The target was the transcriptional regulator Rv0078-like C-terminal domain-containing protein from Nocardia terpenica.

Target sequence: MLEMVDEQTMRAIVTRASGAGSPWEAAMTGLNAFLDRCLDPVYQQICFLDGPSALGFVQWWEHGEKHVEGVLTAVLASLREDRSIVTADVDVLGTALYGALTAAALTIARSEDQQAARDTMGRTLIELLEGLRPAVPTRRRR

Starting nanobody, numbered sequentially along the chain: QVQLVESGGGLVQVGGSLRLSCVVSGSISNFYLMGWYRQAPGKRREMVADILGNGYTFYAGSVKGRFTISRDNAKKTSYLQMNNVKPEDTGVYYCRLPTSGDYWGQGTQVTVSS

The predicted pose of the binder on its target:
Amino acid sequence: MLEMVDEQTMRAIVTRASGAGSPWEAAMTGLNAFLDRCLDPVYQQICFLDGPSALGFVQWWEHGEKHVEGVLTAVLASLREDRSIVTADVDVLGTALYGALTAAALTIARSEDQQAARDTMGRTLIELLEGLRPAVPTRRRR
Amino acid sequence: QVQLVESGGGLVQVGGSLRLSCVVSGSISNFYLMGWYRQAPGKRREMVADILGNGYTFYAGSVKGRFTISRDNAKKTSYLQMNNVKPEDTGVYYCRLPTSGDYWGQGTQVTVSS
């Protein structure tokens, strides 16, 4: 159940993001799709509320890493190649962002006002990614 | 501008193997998801496998463990290695590039005979 839900979620996010017109737009689409998924009660319960206790923390973390980090590093690699971001190490950045996305999902699931938590986490995660952009924008337009 | 050309289809015996290829021409970014879909007679087109630029893969449950998708980014080519084929694998196999243009190839026929 957990593996199927995680795999289906990641494929849906990637498919939707692949329709975007640029790597940056794809990353923003994927981030928003993930955060919106975190509001789904079934996804919350299976992956973030029941998952840790069902598997134990280490196996739960490694399970999510298997399905999320591979997708995440593909997106980050595309962003670096497109020069939308500057980073020395896509794999290390991917590990750090997996942690951040996991914390966002857990925070949303445990919040009294989940929509507000989702919106706040979304803004903060976008600010983090914006901090990786080149000092002088070269390709981005609104 | 972007074109997808499949090759490698044909007749294969039950339990045999076949390798499909899809070559992408034109300018594309490295983020593109490359996929294989199939359509059996009288059925809807279904996903078989997807692969990301970094090699991360997704498979339909019906082919997991038997089919392997791979890609060569330098050649802009994806491959579908079909092993231990079954009669249910018979159909037209399509290469897909689900970008903003959502490109499809014209398809290659795979027929599994007993």

All structures, and every gain, loss or lack of change described here, were computed rather than measured.

Round 1 applied M34→L/S100→G to the starting binder. M34, in CDR1, had no lasting contact with the target, while S100, in CDR3, grazed target S18, G19 and A20. The variant scored below the start, which remained the running best. It could not be placed reliably on the target, and the sparse original contacts did not explain the loss.

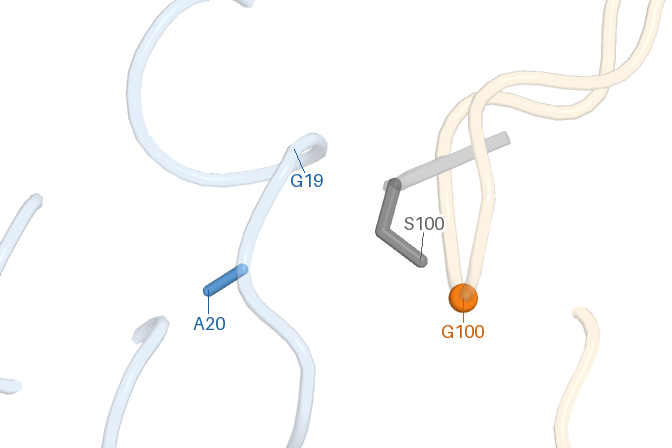
Binder S100→G near target G19 and A20, with the old side chain in gray, the new residue in orange and target residues in blue. Throughout, dashed lines are the polar contacts of just the one model drawn; a bond that most other predictions lack is treated as absent in the text.

Round 2 tested N30→D/F58→I. Binder N30 had hydrogen-bonded to target E81, and F58, in CDR2, had rested against target M10 and R11. The modelled interaction got weaker, and no dependable pose emerged. Aspartate may have been repelled by E81, or isoleucine may have covered less surface than the ring.

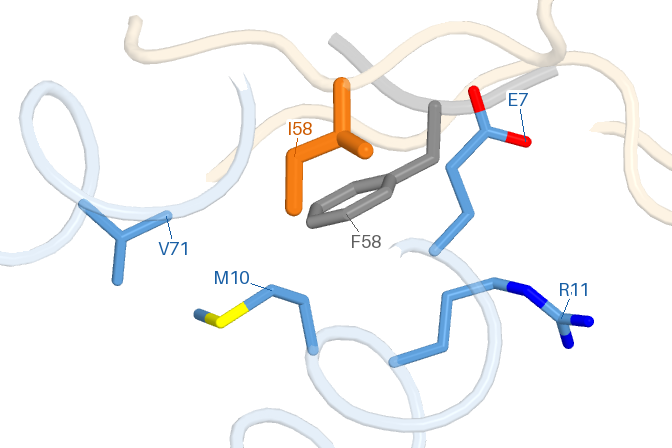
Binder F58→I beside target E7, M10, R11 and V71.

In round 3, D50→M/F58→S changed two binder residues around target R11: D50 had formed a salt bridge with it, and F58 had lain against it and M10. The pair was predicted to diminish binding. The new contacts were uncertain, but R11 had probably lost both its countercharge and its aromatic cover.

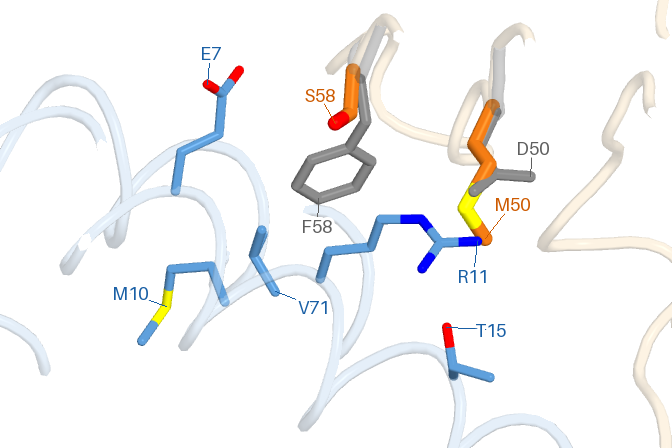
Binder D50→M/F58→S, overlaid on the earlier pose, near target M10, R11 and T15.

Round 4 introduced F31→Y/F58→L. Binder F31 had sat against target A74, V75 and S78, and F58 against target M10 and R11. This design came out behind in the prediction and had no well-defined placement. Burying a hydroxyl in a mostly nonpolar patch could have been costly, as could losing the ring at 58.

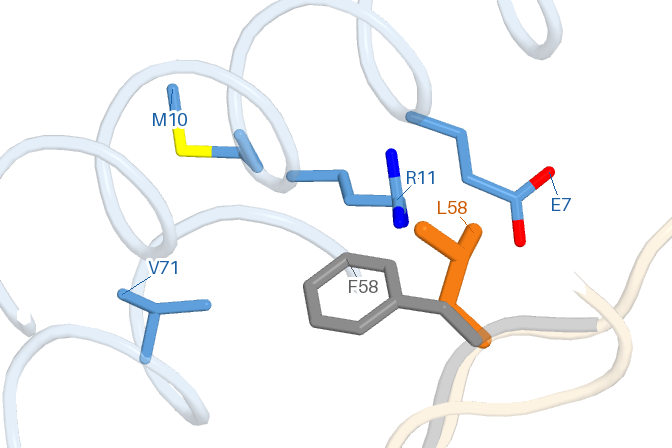
Binder F58→L, overlaid on the earlier pose, near target M10 and R11.

Round 5 combined Y56→D/F58→Y. Binder Y56 had covered target H67, G70 and V71, with hydrogen bonds to H67 and the K66 backbone, while F58 had met target M10 and R11. The result scored below the running best. Its pose was unresolved, though a short, charged aspartate seemed unlikely to fill the space left by the ring at 56.

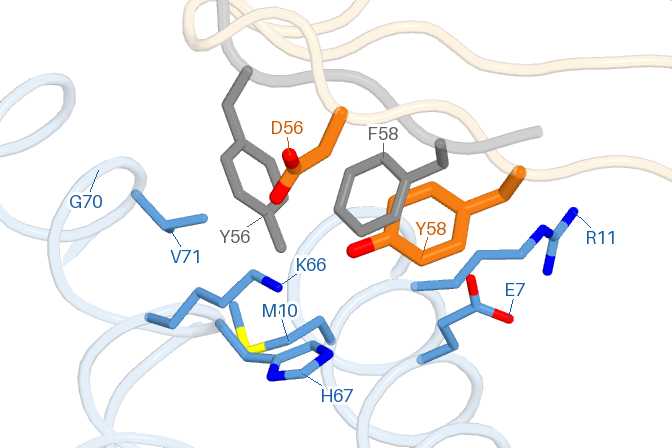
Binder Y56→D/F58→Y among target M10, R11, K66, H67, G70 and V71.

The edits in round 6 were N54→Q/Y56→F. Binder N54 had touched target A74 and hydrogen-bonded to T73 and the G70 backbone; Y56 had bonded to target K66 and H67. The modelled interaction weakened, leaving no trustworthy pose. The longer glutamine may have misplaced its amide, and phenylalanine had no hydroxyl to offer.

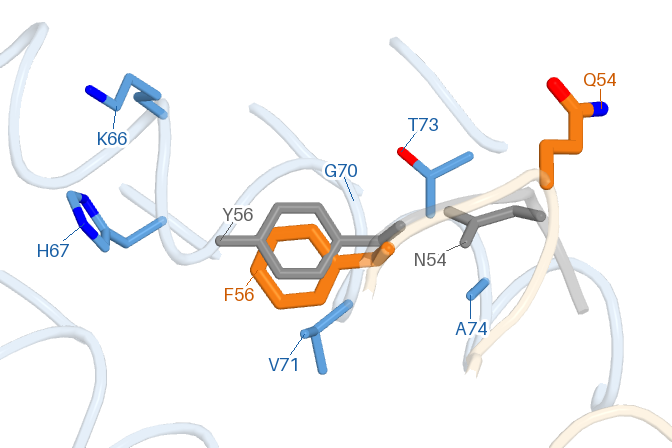
Binder N54→Q/Y56→F beside target K66, H67, G70, T73 and A74.

Round 7 made N30→G/S100→G, still on the starting design. Binder N30 had leaned on and hydrogen-bonded to target E81, and S100 had skimmed target S18 to A20. The modelled interaction got much stronger, and this variant became the running best. Both glycines touched the target only lightly, but binder F31 now also reached target V14 and S18, and the binder's L33 backbone hydrogen-bonded to S18. Smaller, more flexible residues plausibly let CDR1 settle closer. S100→G had also appeared in the losing round 1, so its effect could not be separated from those of its partners.

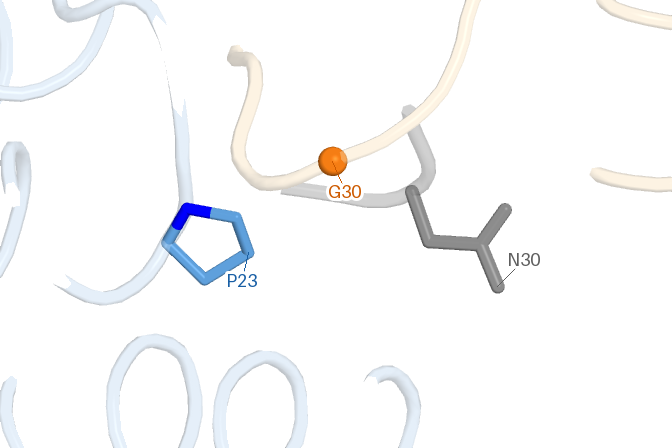
Binder N30→G near target P23, with the old binder overlaid on the new pose.

Round 8 added Y56→F/P98→A to that design. Binder Y56 had covered target H67, G70 and V71 and bonded to the H67 backbone, while P98 had brushed target S18 and G19. Predicted binding was essentially unchanged, and the edits were not kept. F56 retained the packing without the hydrogen bond, suggesting that the ring mattered more than the hydroxyl. A98 scarcely reached target S18, which now bonded to the binder's backbone at G100 instead of L33.

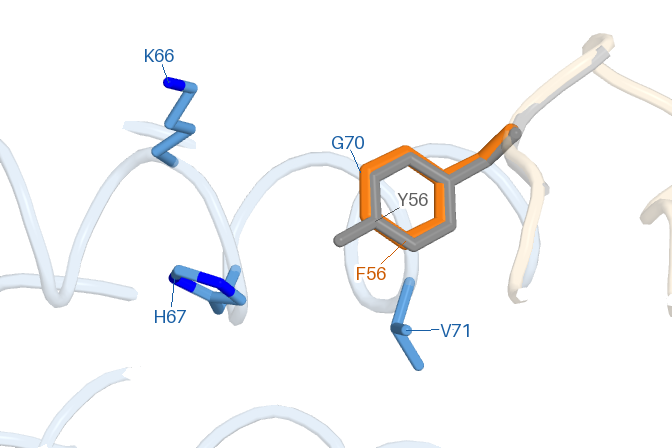
Binder Y56→F beside target K66, H67, G70 and V71.

Round 9 examined Y32→R/F58→L. Binder Y32 had only glanced off target S18, whereas F58 had pressed against target M10, R11 and V14. The variant came out far behind in the prediction, without a reliable pose. Every pair that replaced F58 had lost ground, which pointed to a preference for phenylalanine, although the new arginine could also have contributed.

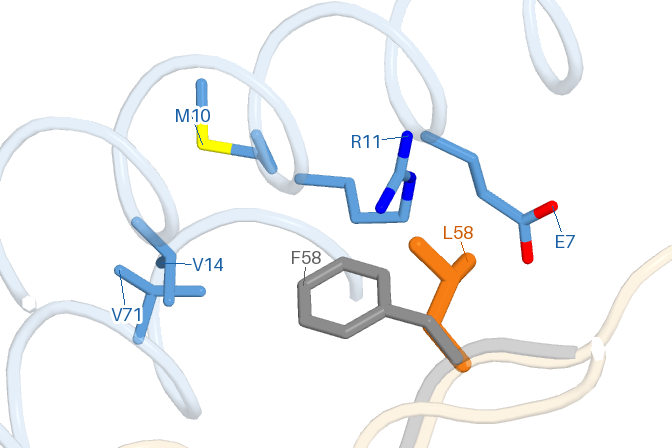
Binder F58→L, overlaid on the earlier pose, near target M10, R11 and V14.

In round 10 the edits were L52→G/P98→R. Binder L52 had nestled among target V14, V71 and A74, and P98 had lain at the edge of target S18 and G19. Together they were predicted to diminish binding sharply. No clear placement was found; glycine probably left a hydrophobic gap, and arginine may have been hard to fit near S18.

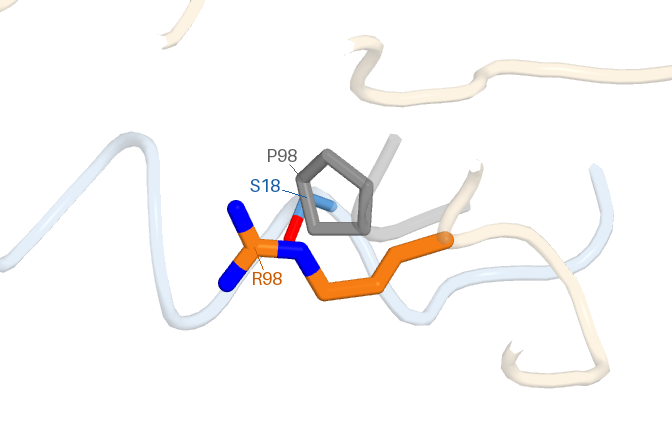
Binder P98→R beside target S18.

Round 11 tested M34→L/P98→I. Binder M34 had made no consistent target contact, and P98 only faint ones with target S18 and G19. The pair was predicted to boost binding greatly and joined the two glycines in the running best. L34 still had no steady contact, but I98 packed against target S18, whose backbone hydrogen-bonded to that of binder G100 as the bond from binder L33 disappeared. The same exchange of bonds had brought no gain in round 8, so isoleucine's packing was a likelier explanation, although an indirect effect of L34 remained possible.

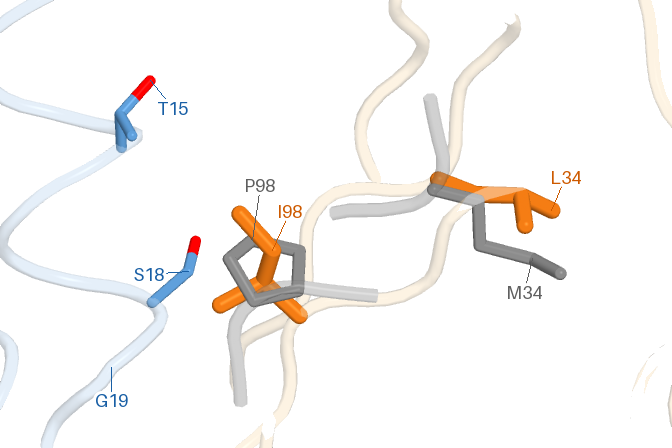
Binder M34→L/P98→I with target T15, S18 and G19.

Round 12 introduced S29→T/G100→Y. Binder S29 had no persistent partner on the target, and G100 had made the backbone bond to target S18. The design scored far below the running best. T29 likewise stayed unengaged, while Y100 lay against target G21 and S22 without the S18 bond. The bulky ring may have drawn the loop out of position.

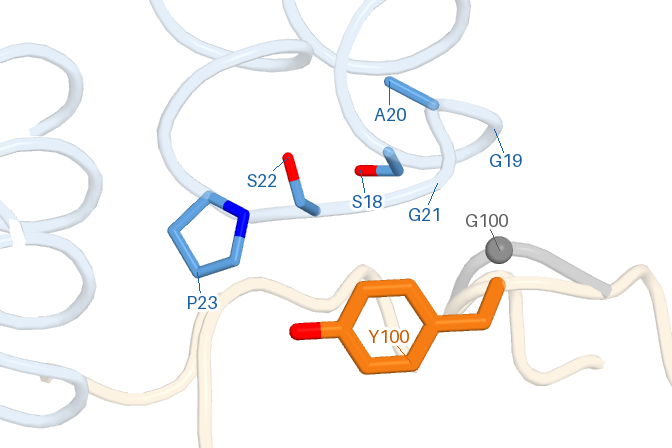
Binder G100→Y along target residues S18 to P23.

Round 13 paired L52→E/Y56→F. Binder L52 had contacted target V14, V71 and A74, and Y56 had contacted target H67, G70 and V71. The modelled interaction got much weaker, and the binder adopted a different pose. E52 touched target A12 and formed salt bridges with R16 and R37, while F56 met target D36, R37 and D40. Since Y56→F had been tolerated in round 8, a charge in the hydrophobic patch was the likelier cause.

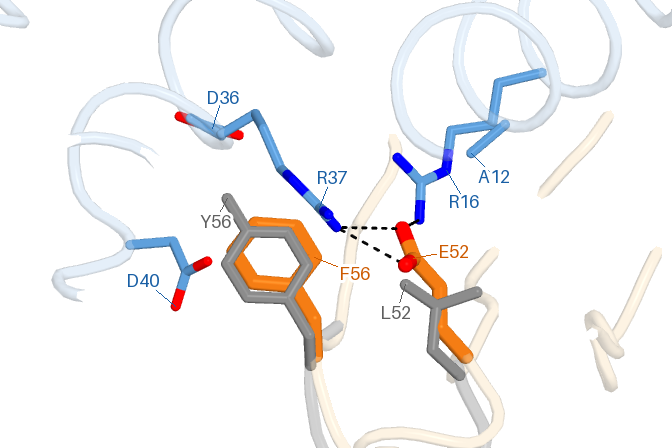
Binder L52→E/Y56→F near target A12, R16, D36, R37 and D40, with the old binder overlaid on the new pose.

Round 14 made G30→R/G100→F. Binder G30 had lightly touched target P23, S78 and E81, and G100 had bonded to the target's S18 backbone. The variant fell far behind in the prediction and could not be positioned with confidence. Large side chains may have blocked the close approach that the glycines allowed.

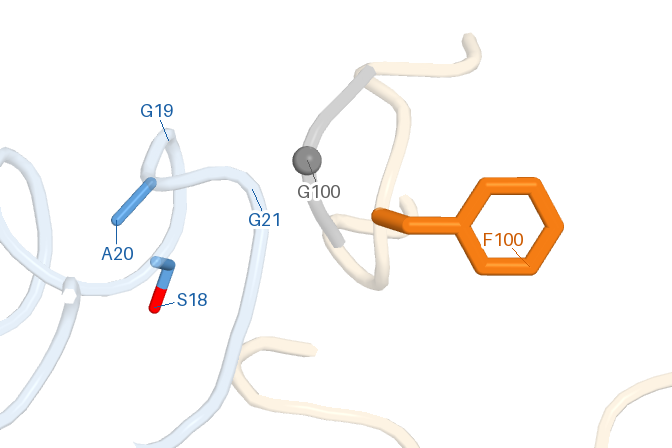
Binder G100→F, overlaid on the earlier pose, near target S18 to G21.

Round 15 tried S29→I/L33→A. Binder S29 had made no steady contact, whereas L33 had rested on target V14 and T15. Predicted binding dropped steeply, and the pose was undetermined. Alanine was probably too short to cover that patch, though a cost from I29 could not be excluded.

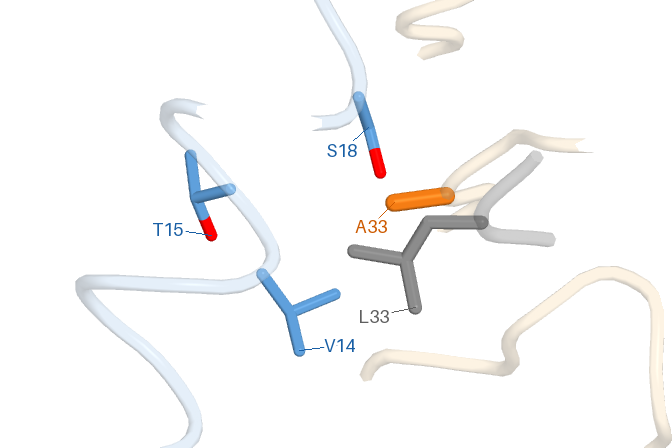
Binder L33→A beside target V14, T15 and S18.

In round 16, S29→D/L33→N again changed the binder's unengaged S29 and its contact with target V14 and T15. This variant scored far below the running best, with no credible placement. Asparagine was close to leucine in size but polar, hinting that position 33 needed hydrophobicity as well as bulk, although position 29 had changed too.

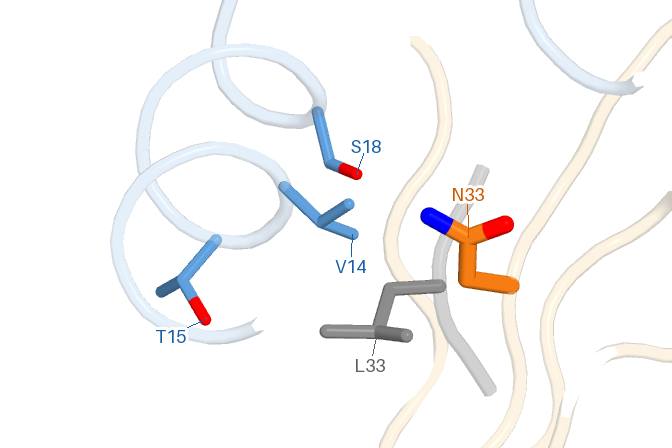
Binder L33→N, overlaid on the earlier pose, near target V14, T15 and S18.

Round 17 applied Y56→W/I98→R. Binder Y56 had hydrogen-bonded to target H67 and lain across H67, G70 and V71, while I98 had packed against target S18. The modelled interaction became far weaker, and new contacts could not be assigned. Tryptophan may have been too large, and arginine at 98, also present in round 10, may have suited the site poorly.

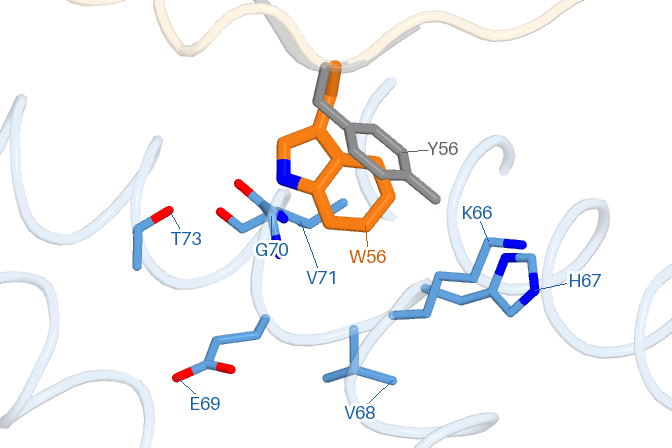
Binder Y56→W, overlaid on the earlier pose, near target K66, H67, G70 and V71.

The best design overall came from round 11. It carried N30→G/M34→L/P98→I/S100→G, scored far above the start and had a confidently predicted interface.

Final sequence: QVQLVESGGGLVQVGGSLRLSCVVSGSISGFYLLGWYRQAPGKRREMVADILGNGYTFYAGSVKGRFTISRDNAKKTSYLQMNNVKPEDTGVYYCRLITGGDYWGQGTQVTVSS

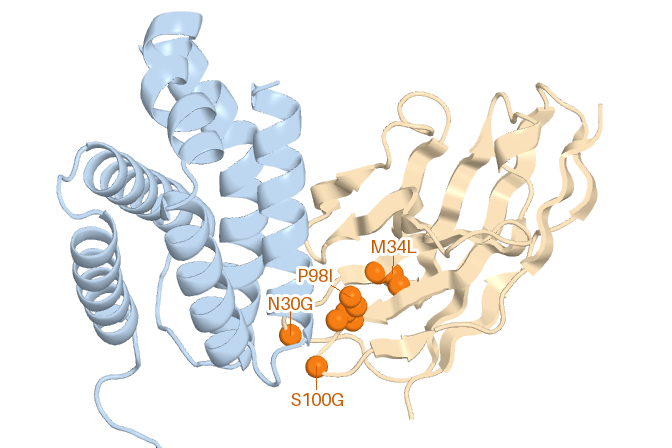
The final complex, with the target in pale blue, the binder in pale orange and side chains that differ from the start as orange spheres.

The predictions favored a binder that covered the target's nonpolar helical surface around V14, V71, A74 and V75 with phenylalanine at 31 and leucines at 33 and 52. Alongside these, they favored phenylalanine at 58 against target M10 and R11, and tyrosine or phenylalanine at 56 against target H67, G70 and V71. Polar contacts bordered this patch: binder D50 and Y37 engaged target R11, binder K64 paired with target E7, and binder N54 bonded to target T73 and the G70 backbone. Binder M47 also lay against R11, but it, Y37 and K64 were never varied. Elsewhere, the preferred arrangement was glycine at binder positions 30 and 100 with isoleucine at 98, which appeared to bring CDR1 and CDR3 close to target S18.

The predictions disfavored designs with bulky residues at binder position 30 or 100, arginine at 98, small or polar replacements for L33 or L52, aspartate or tryptophan at 56, or the substitutions tried at F31, D50, N54 and F58. Because the edits always came in pairs, each preference at a single position remained an inference.